Side-chain substitutions in a minibinder against a Selenomonas acetyltransferase

The starting design is a 63-residue minibinder that rests its second and third helices against a GNAT-family acetyltransferase from Selenomonas. All structures and binding effects described here come from computation, and none has been measured.

Target sequence: MPKKELIYLRPAEYADAMLLFQWRNDRETRANSLHGEKIVYEDHVRWLKSVLGTEKAKHFYILMVNNMPTGQIRLSIDQETALISYSIDVRFRARGYGRLILQMMEDKLGEENEHLHLVGYVKKENIASRRAFIALKYTEYSENDLLRYEKRIGIAGRPRE

Starting design: MEELLKKLKAEAEKHPGDEFAQEQVEQLVYVYELLKKAGIKNKDVWEALEYSIQKMYEYLKKQ

Predicted complex (target, then binder):
């Protein structure tokens, strides 16, 4: 079977609540995030319902690898600026899936002809995430104790096809 | 809910080598017991848990 048929993004759904909760509360994920505090399940459910019940759910995906949910990526969009939040299940880290999920989201935006200014914030000690953004040609800026990665998708006036 | 969770646990016992499923089932049971002990009445919270249990059950039935 072709490898692409085994790896895909699917929309996040309410039934993913426990999976997403586990990923958000994972120690390594919290250590790499801007807000590393443990999440109470009831607050998580409230948050998830609010996200899935709005247009923000349009860019919220689960990475599936051989029928296994492997990670998530979500864009928080304000006008043309899209803040990236992504995480990979600890069992699948260090296998290139962080780069892959970012690339797959970019490809999806390109297919939809979306014009977005993608932004990711990364702690300096999160080497894996830094490498993923750099490999995908994001521009790096230093901002206090964080790195800010930027990339414009759907370059205005440049046809894609 | 309690009957669905019992079915899930029984199905998970058929797949002891599936670490993903074992961890998910353990977390579902833990959260269920915590919410029950705390007397949580929020319908959305219980619905989210039920959907997650059902999704995990369907995953295991396909193994």

Helix 2 of the binder lays F20, Q24, Q27, L28, V31 and L35 along a largely nonpolar stretch of the target formed by M18, L19, Y41, M68 and P69. Helix 3 covers target Y14, A15 and V45. Salt bridges join binder E23, D44 and K55 to target R91, K49 and E13, respectively. Each mutant is made from the best design so far and compared with it, and only gains are carried forward.

The first mutant, V45->F, gives a predicted loss. The binder's valine in helix 3 sits against target Y41, E42 and V45, and with phenylalanine no reliable binding arrangement emerges. The ring may be too large for this space.

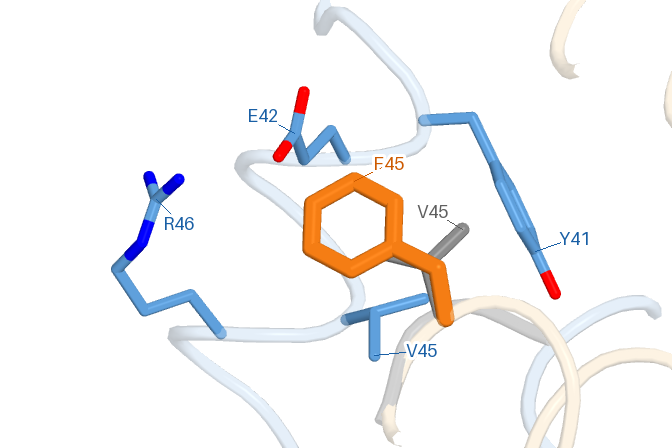
V45->F overlaid on the earlier pose near target Y41, E42 and V45, with the old side chain gray, the new one orange and target residues blue. Here and below, any dashes link polar atoms that lie close in one sampled model; the text counts only contacts that most of the models share.

With V31->I, predicted binding is essentially unchanged. Both side chains touch target M18 and Y41 from helix 2, so the extra carbon seems to be tolerated without adding anything useful.

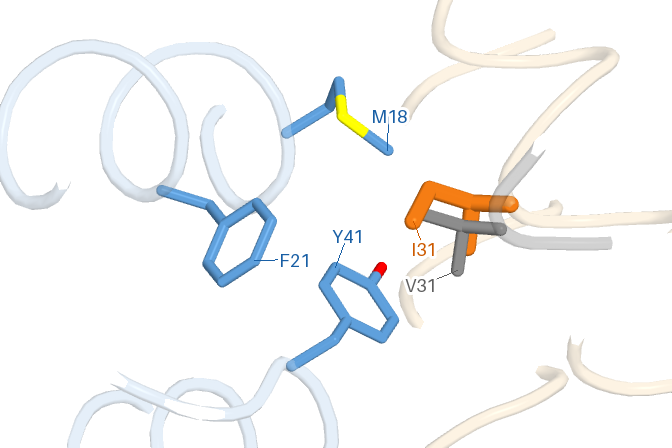
V31->I beside target M18, F21 and Y41.

E23->I also makes little difference to the prediction. The salt bridge from helix 2 to target R91 disappears, and isoleucine only grazes Q22 and R91, suggesting that this charge pair is dispensable.

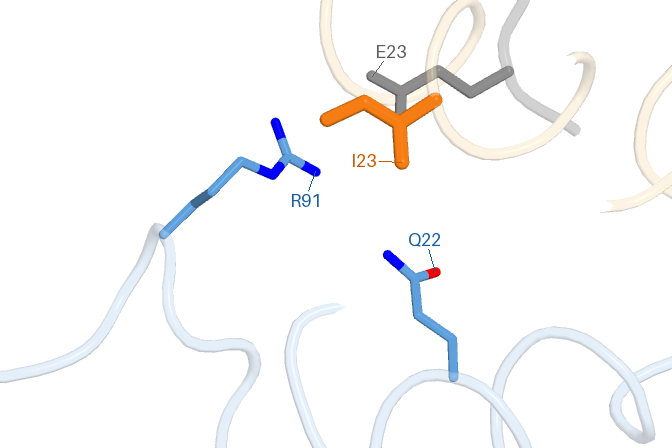
E23->I beside target Q22 and R91.

S52->L leads to a predicted loss. The serine in helix 3 hydrogen-bonds to the target backbone at A15 and M18. Leucine is bulkier and cannot make such bonds, which may be why the mutant has no dependable pose.

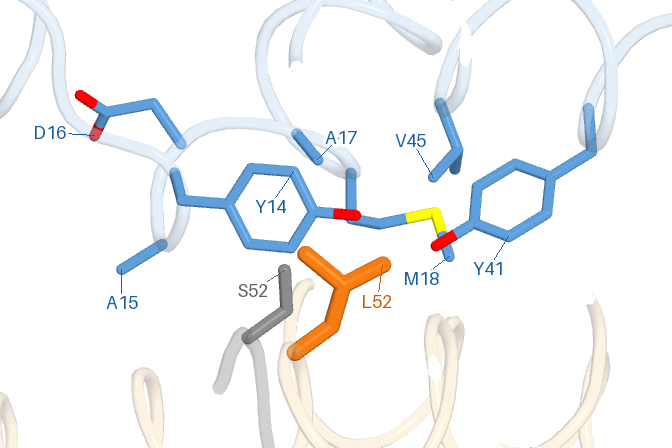
S52->L among target Y14, A15, D16, A17 and M18.

For E47->Y, the outcome is a predicted loss. This helix 3 glutamate only brushes target Y14, yet the tyrosine mutant cannot be placed with confidence. So marginal an original contact does not explain the result.

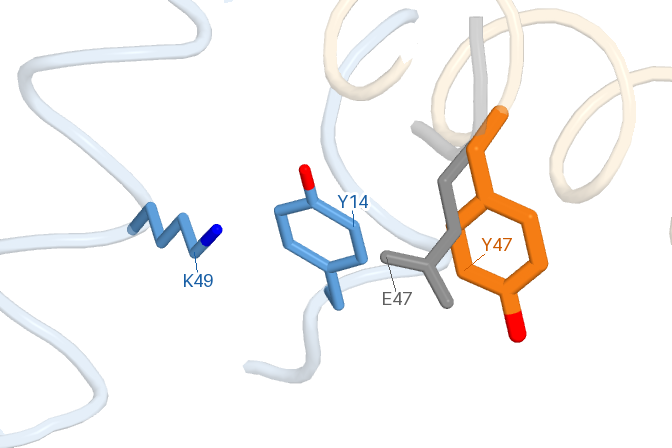
E47->Y near target Y14 and K49.

Q24->M brings a predicted gain and becomes the best design so far. Glutamine lies against target L19 and hydrogen-bonds to Q22, while methionine gives up that bond and touches both M18 and L19. A flexible, nonpolar chain plausibly suits these hydrophobic neighbors better than an amide does.

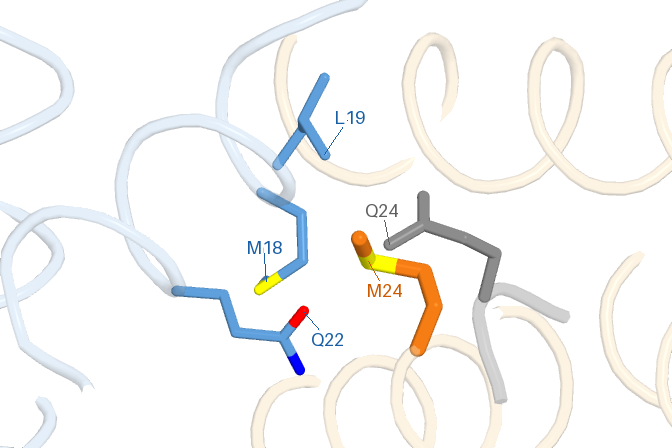
Q24->M beside target M18, L19 and Q22.

A48->V yields a predicted gain and is carried forward with M24. Alanine in helix 3 touches target Y14 and V45, whereas valine keeps only the V45 contact, and binder D44 loses its backbone hydrogen bond to Y14. A snugger nonpolar fit against target V45 is possible, but the contacts alone do not account for the improvement.

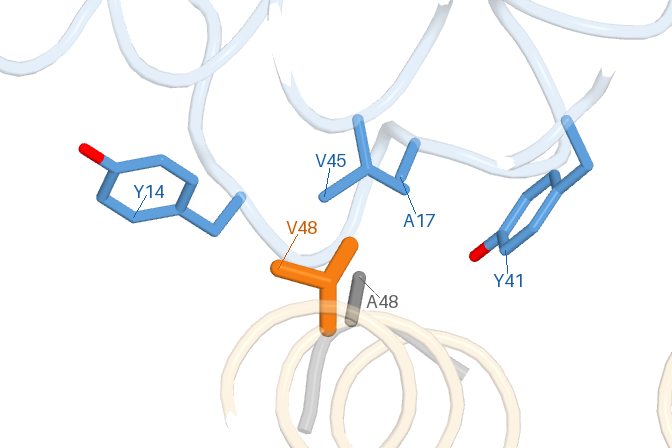
A48->V among target Y14, A17, Y41 and V45.

The combination E23->D + Q27->N + I40->V + L49->I produces a large predicted loss. Beforehand, binder E23 pairs with target R91, Q27 lies on M18, the loop residue I40 meets E42, and L49 skims M18 and Y41. Each substitution is conservative, but three shorten a side chain and the fourth moves a branch. No credible pose remains, and the blame cannot be assigned to any one of them.

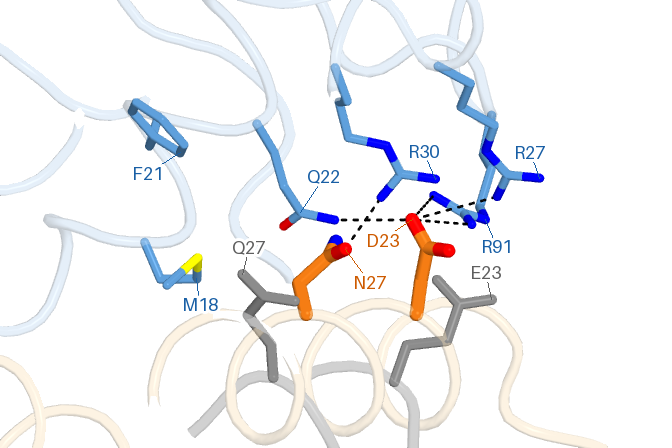
Q27->N and E23->D near target M18, F21, Q22 and R91.

A large predicted loss follows F20->H + L28->Y + D44->S + V45->N, which leaves the binder's placement uncertain. Three nonpolar side chains become more polar: F20 against target M68, P69 and R91, L28 against M18, and V45 against Y41, E42 and V45. Serine also removes the charge that pairs with target K49. Weaker hydrophobic packing is a reasonable inference, though the individual effects are unresolved.

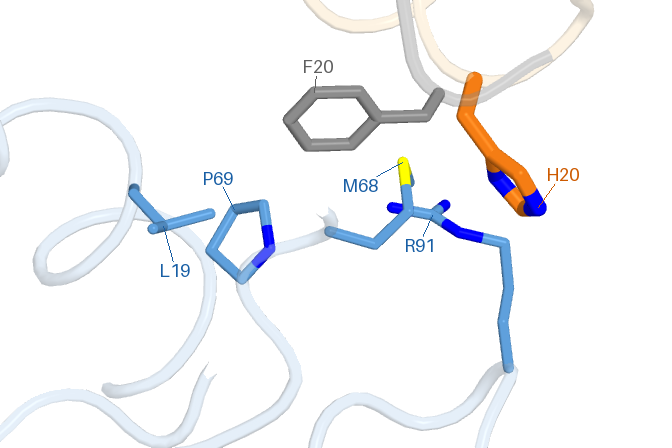
F20->H overlaid on the earlier pose near target L19, M68, P69 and R91.

E23->R results in a predicted loss. Arginine rests on target Q22, but replaces the salt bridge to R91 with two neighboring positive charges. Repulsion may contribute, since simply removing the charge with isoleucine costs little.

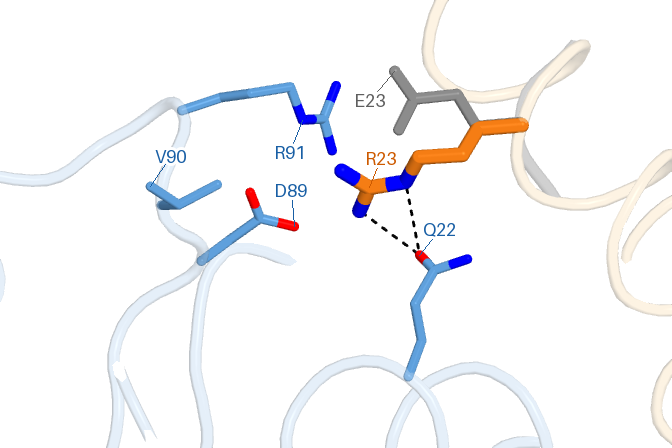
E23->R near target Q22, D89 and R91.

With M24->W, the predicted loss is large. Methionine fits against target M18 and L19, whereas the tryptophan mutant finds no convincing pose. The site's apparent taste for nonpolar groups probably does not extend to a broad, rigid ring.

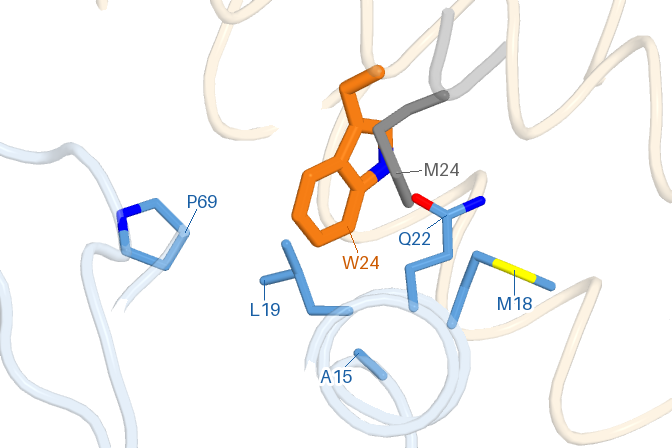
M24->W among target A15, M18, L19, Q22 and P69.

E23->Q registers a predicted loss. Glutamine gives up the salt bridge and makes only glancing contact with target Q22 and R91. Isoleucine does much the same without penalty, so the contacts leave this difference unexplained.

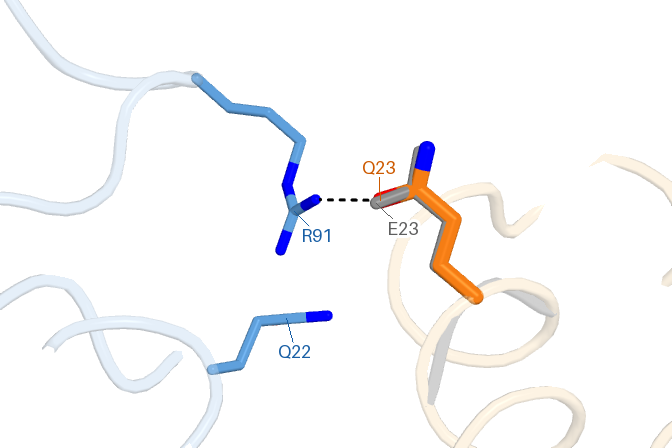
E23->Q beside target Q22 and R91.

The mutant E23->R + Q27->R + V45->L + L49->I shows a large predicted loss and has no reliable pose. It places positive charges where the binder met target R91 and M18, and reshapes two helix 3 side chains near target Y41. Charge or crowding could be responsible, but the mutant cannot distinguish them.

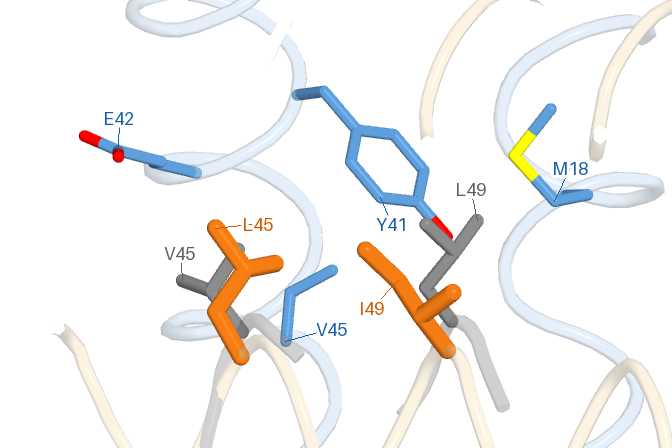
V45->L and L49->I near target M18, Y41, E42 and V45.

E23->R + Q27->G + Y51->L + S52->D delivers a large predicted gain and becomes the best design so far. Binder R23 now forms a salt bridge with target D89, hydrogen-bonds to Q22, including through backbone, and lies along R91 despite their like charges. G27 and L51 only graze the target, where glutamine rested on M18 and tyrosine on Y14 and A15. D52 touches target A15 and retains the hydrogen bond to the M18 backbone, while binder M24 loses contact with M18.

Because E23->R alone is a predicted loss, its role evidently depends on its companions. Smaller side chains at 27 and 51 may let the binder settle so that arginine reaches target D89, but the gain belongs to the four substitutions together.

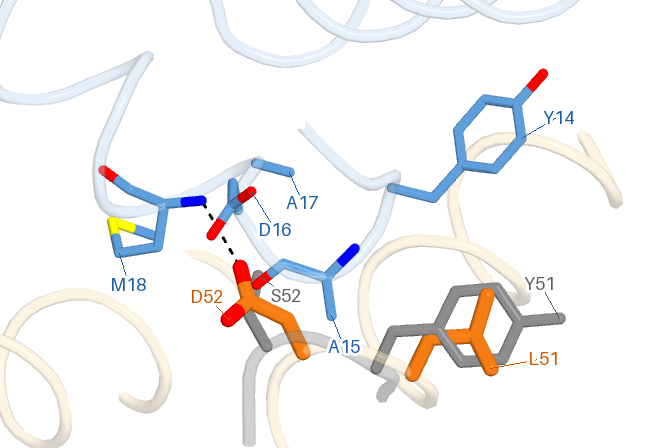
S52->D and Y51->L beside target Y14, A15, D16, A17 and M18.

V45->E incurs a large predicted loss, with no trustworthy pose. It puts a carboxylate where valine met target Y41, V45 and the acidic E42, so charge burial and repulsion are both plausible costs. Together with the phenylalanine mutant, this points to a need for a compact, nonpolar residue.

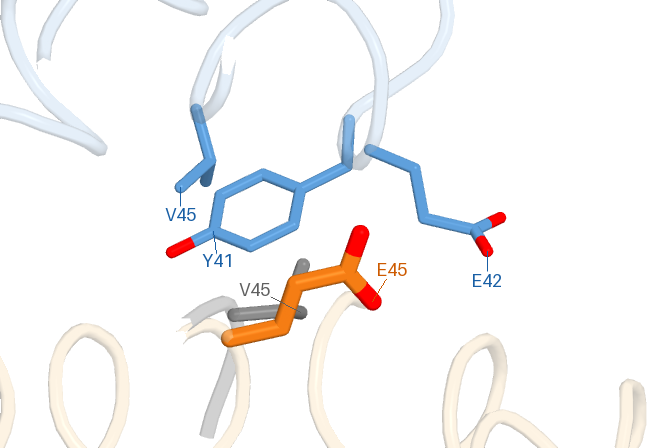
V45->E overlaid on the earlier pose near target Y41, E42 and V45.

Y59->R leaves predicted binding about level. Tyrosine, late in helix 3, scarcely reaches target M68. Arginine hydrogen-bonds to the backbone of target N67, and binder F20 picks up a contact with L19. The new bond may be too exposed to water to matter, and Y59 stays.

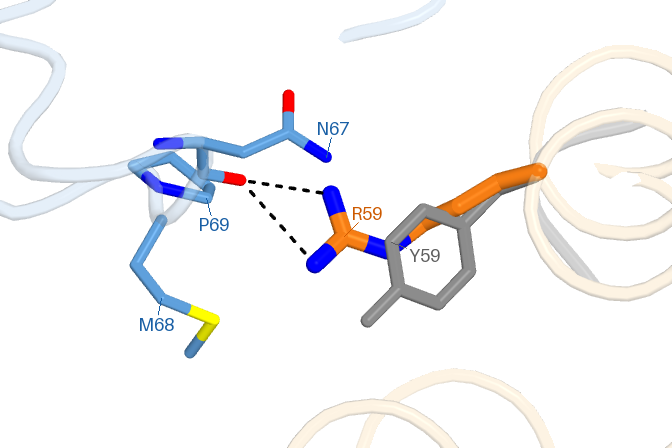
Y59->R near target N67, M68 and P69.

K55->M comes out as a predicted loss. In the best design so far, this helix 3 lysine bridges to target E13 and D16 and lies on A15, whereas methionine keeps only the A15 contact. The acidic partners appear to outweigh any repulsion from nearby target R10.

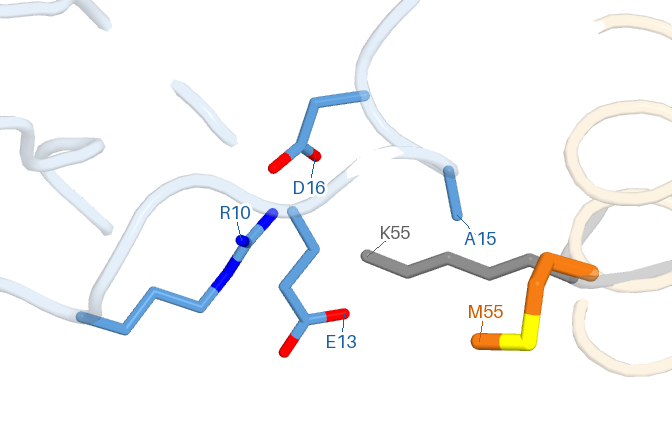
K55->M among target R10, E13, A15 and D16.

L49->R causes a large predicted loss. Leucine makes only faint contact with target Y41, yet the arginine mutant cannot be positioned reliably. That contact explains little, although a long, charged chain might disturb the binder's own helix packing.

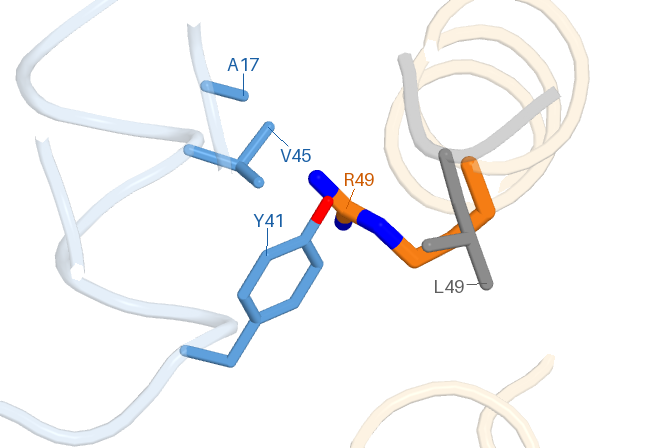
L49->R overlaid on the earlier pose near target A17, Y41 and V45.

D44->E has no appreciable predicted effect. The longer acid still lies against target K49 but no longer forms the salt bridge, which suggests that this pairing contributes little.

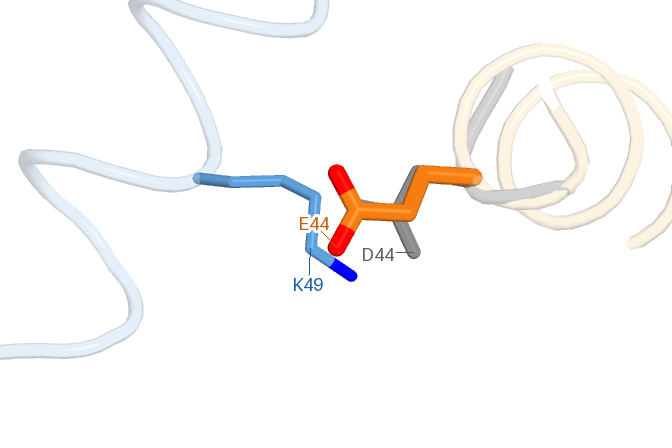
D44->E beside target K49.

The best design overall carries E23->R + Q24->M + Q27->G + A48->V + Y51->L + S52->D. It shows a large predicted gain over the start, and its interface is modelled with confidence.

Final design: MEELLKKLKAEAEKHPGDEFAQRMVEGLVYVYELLKKAGIKNKDVWEVLELDIQKMYEYLKKQ

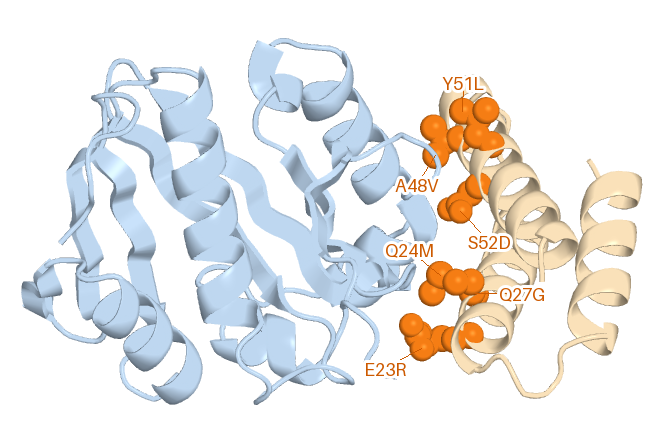
The final complex, with the target pale blue, the binder pale orange and side chains that differ from the start as orange spheres.

The predictions favor a binder that covers this target's nonpolar surface with closely fitting side chains. On helix 2, they prefer flexible methionine at 24 against target L19 and accept valine or isoleucine at 31 against M18 and Y41. Binder F20, L28, L35 and the loop residue I40 complete the packing, though none is tested alone. On helix 3, valines at 45 and 48 are favored against target V45.

Among the polar contacts, the predictions favor a positive residue at binder position 55 for target E13 and D16, and a small hydrogen-bonding residue at 52 for the backbone around M18. Arginine at 23, reaching target D89 and Q22, is favored only in the company of G27, L51 and D52. Positions 44 and 59 show some tolerance. The predictions disfavor large rings at 24, 45 and 47, leucine at 52, an acid at 45, arginine at 49 and removal of the charge at 55.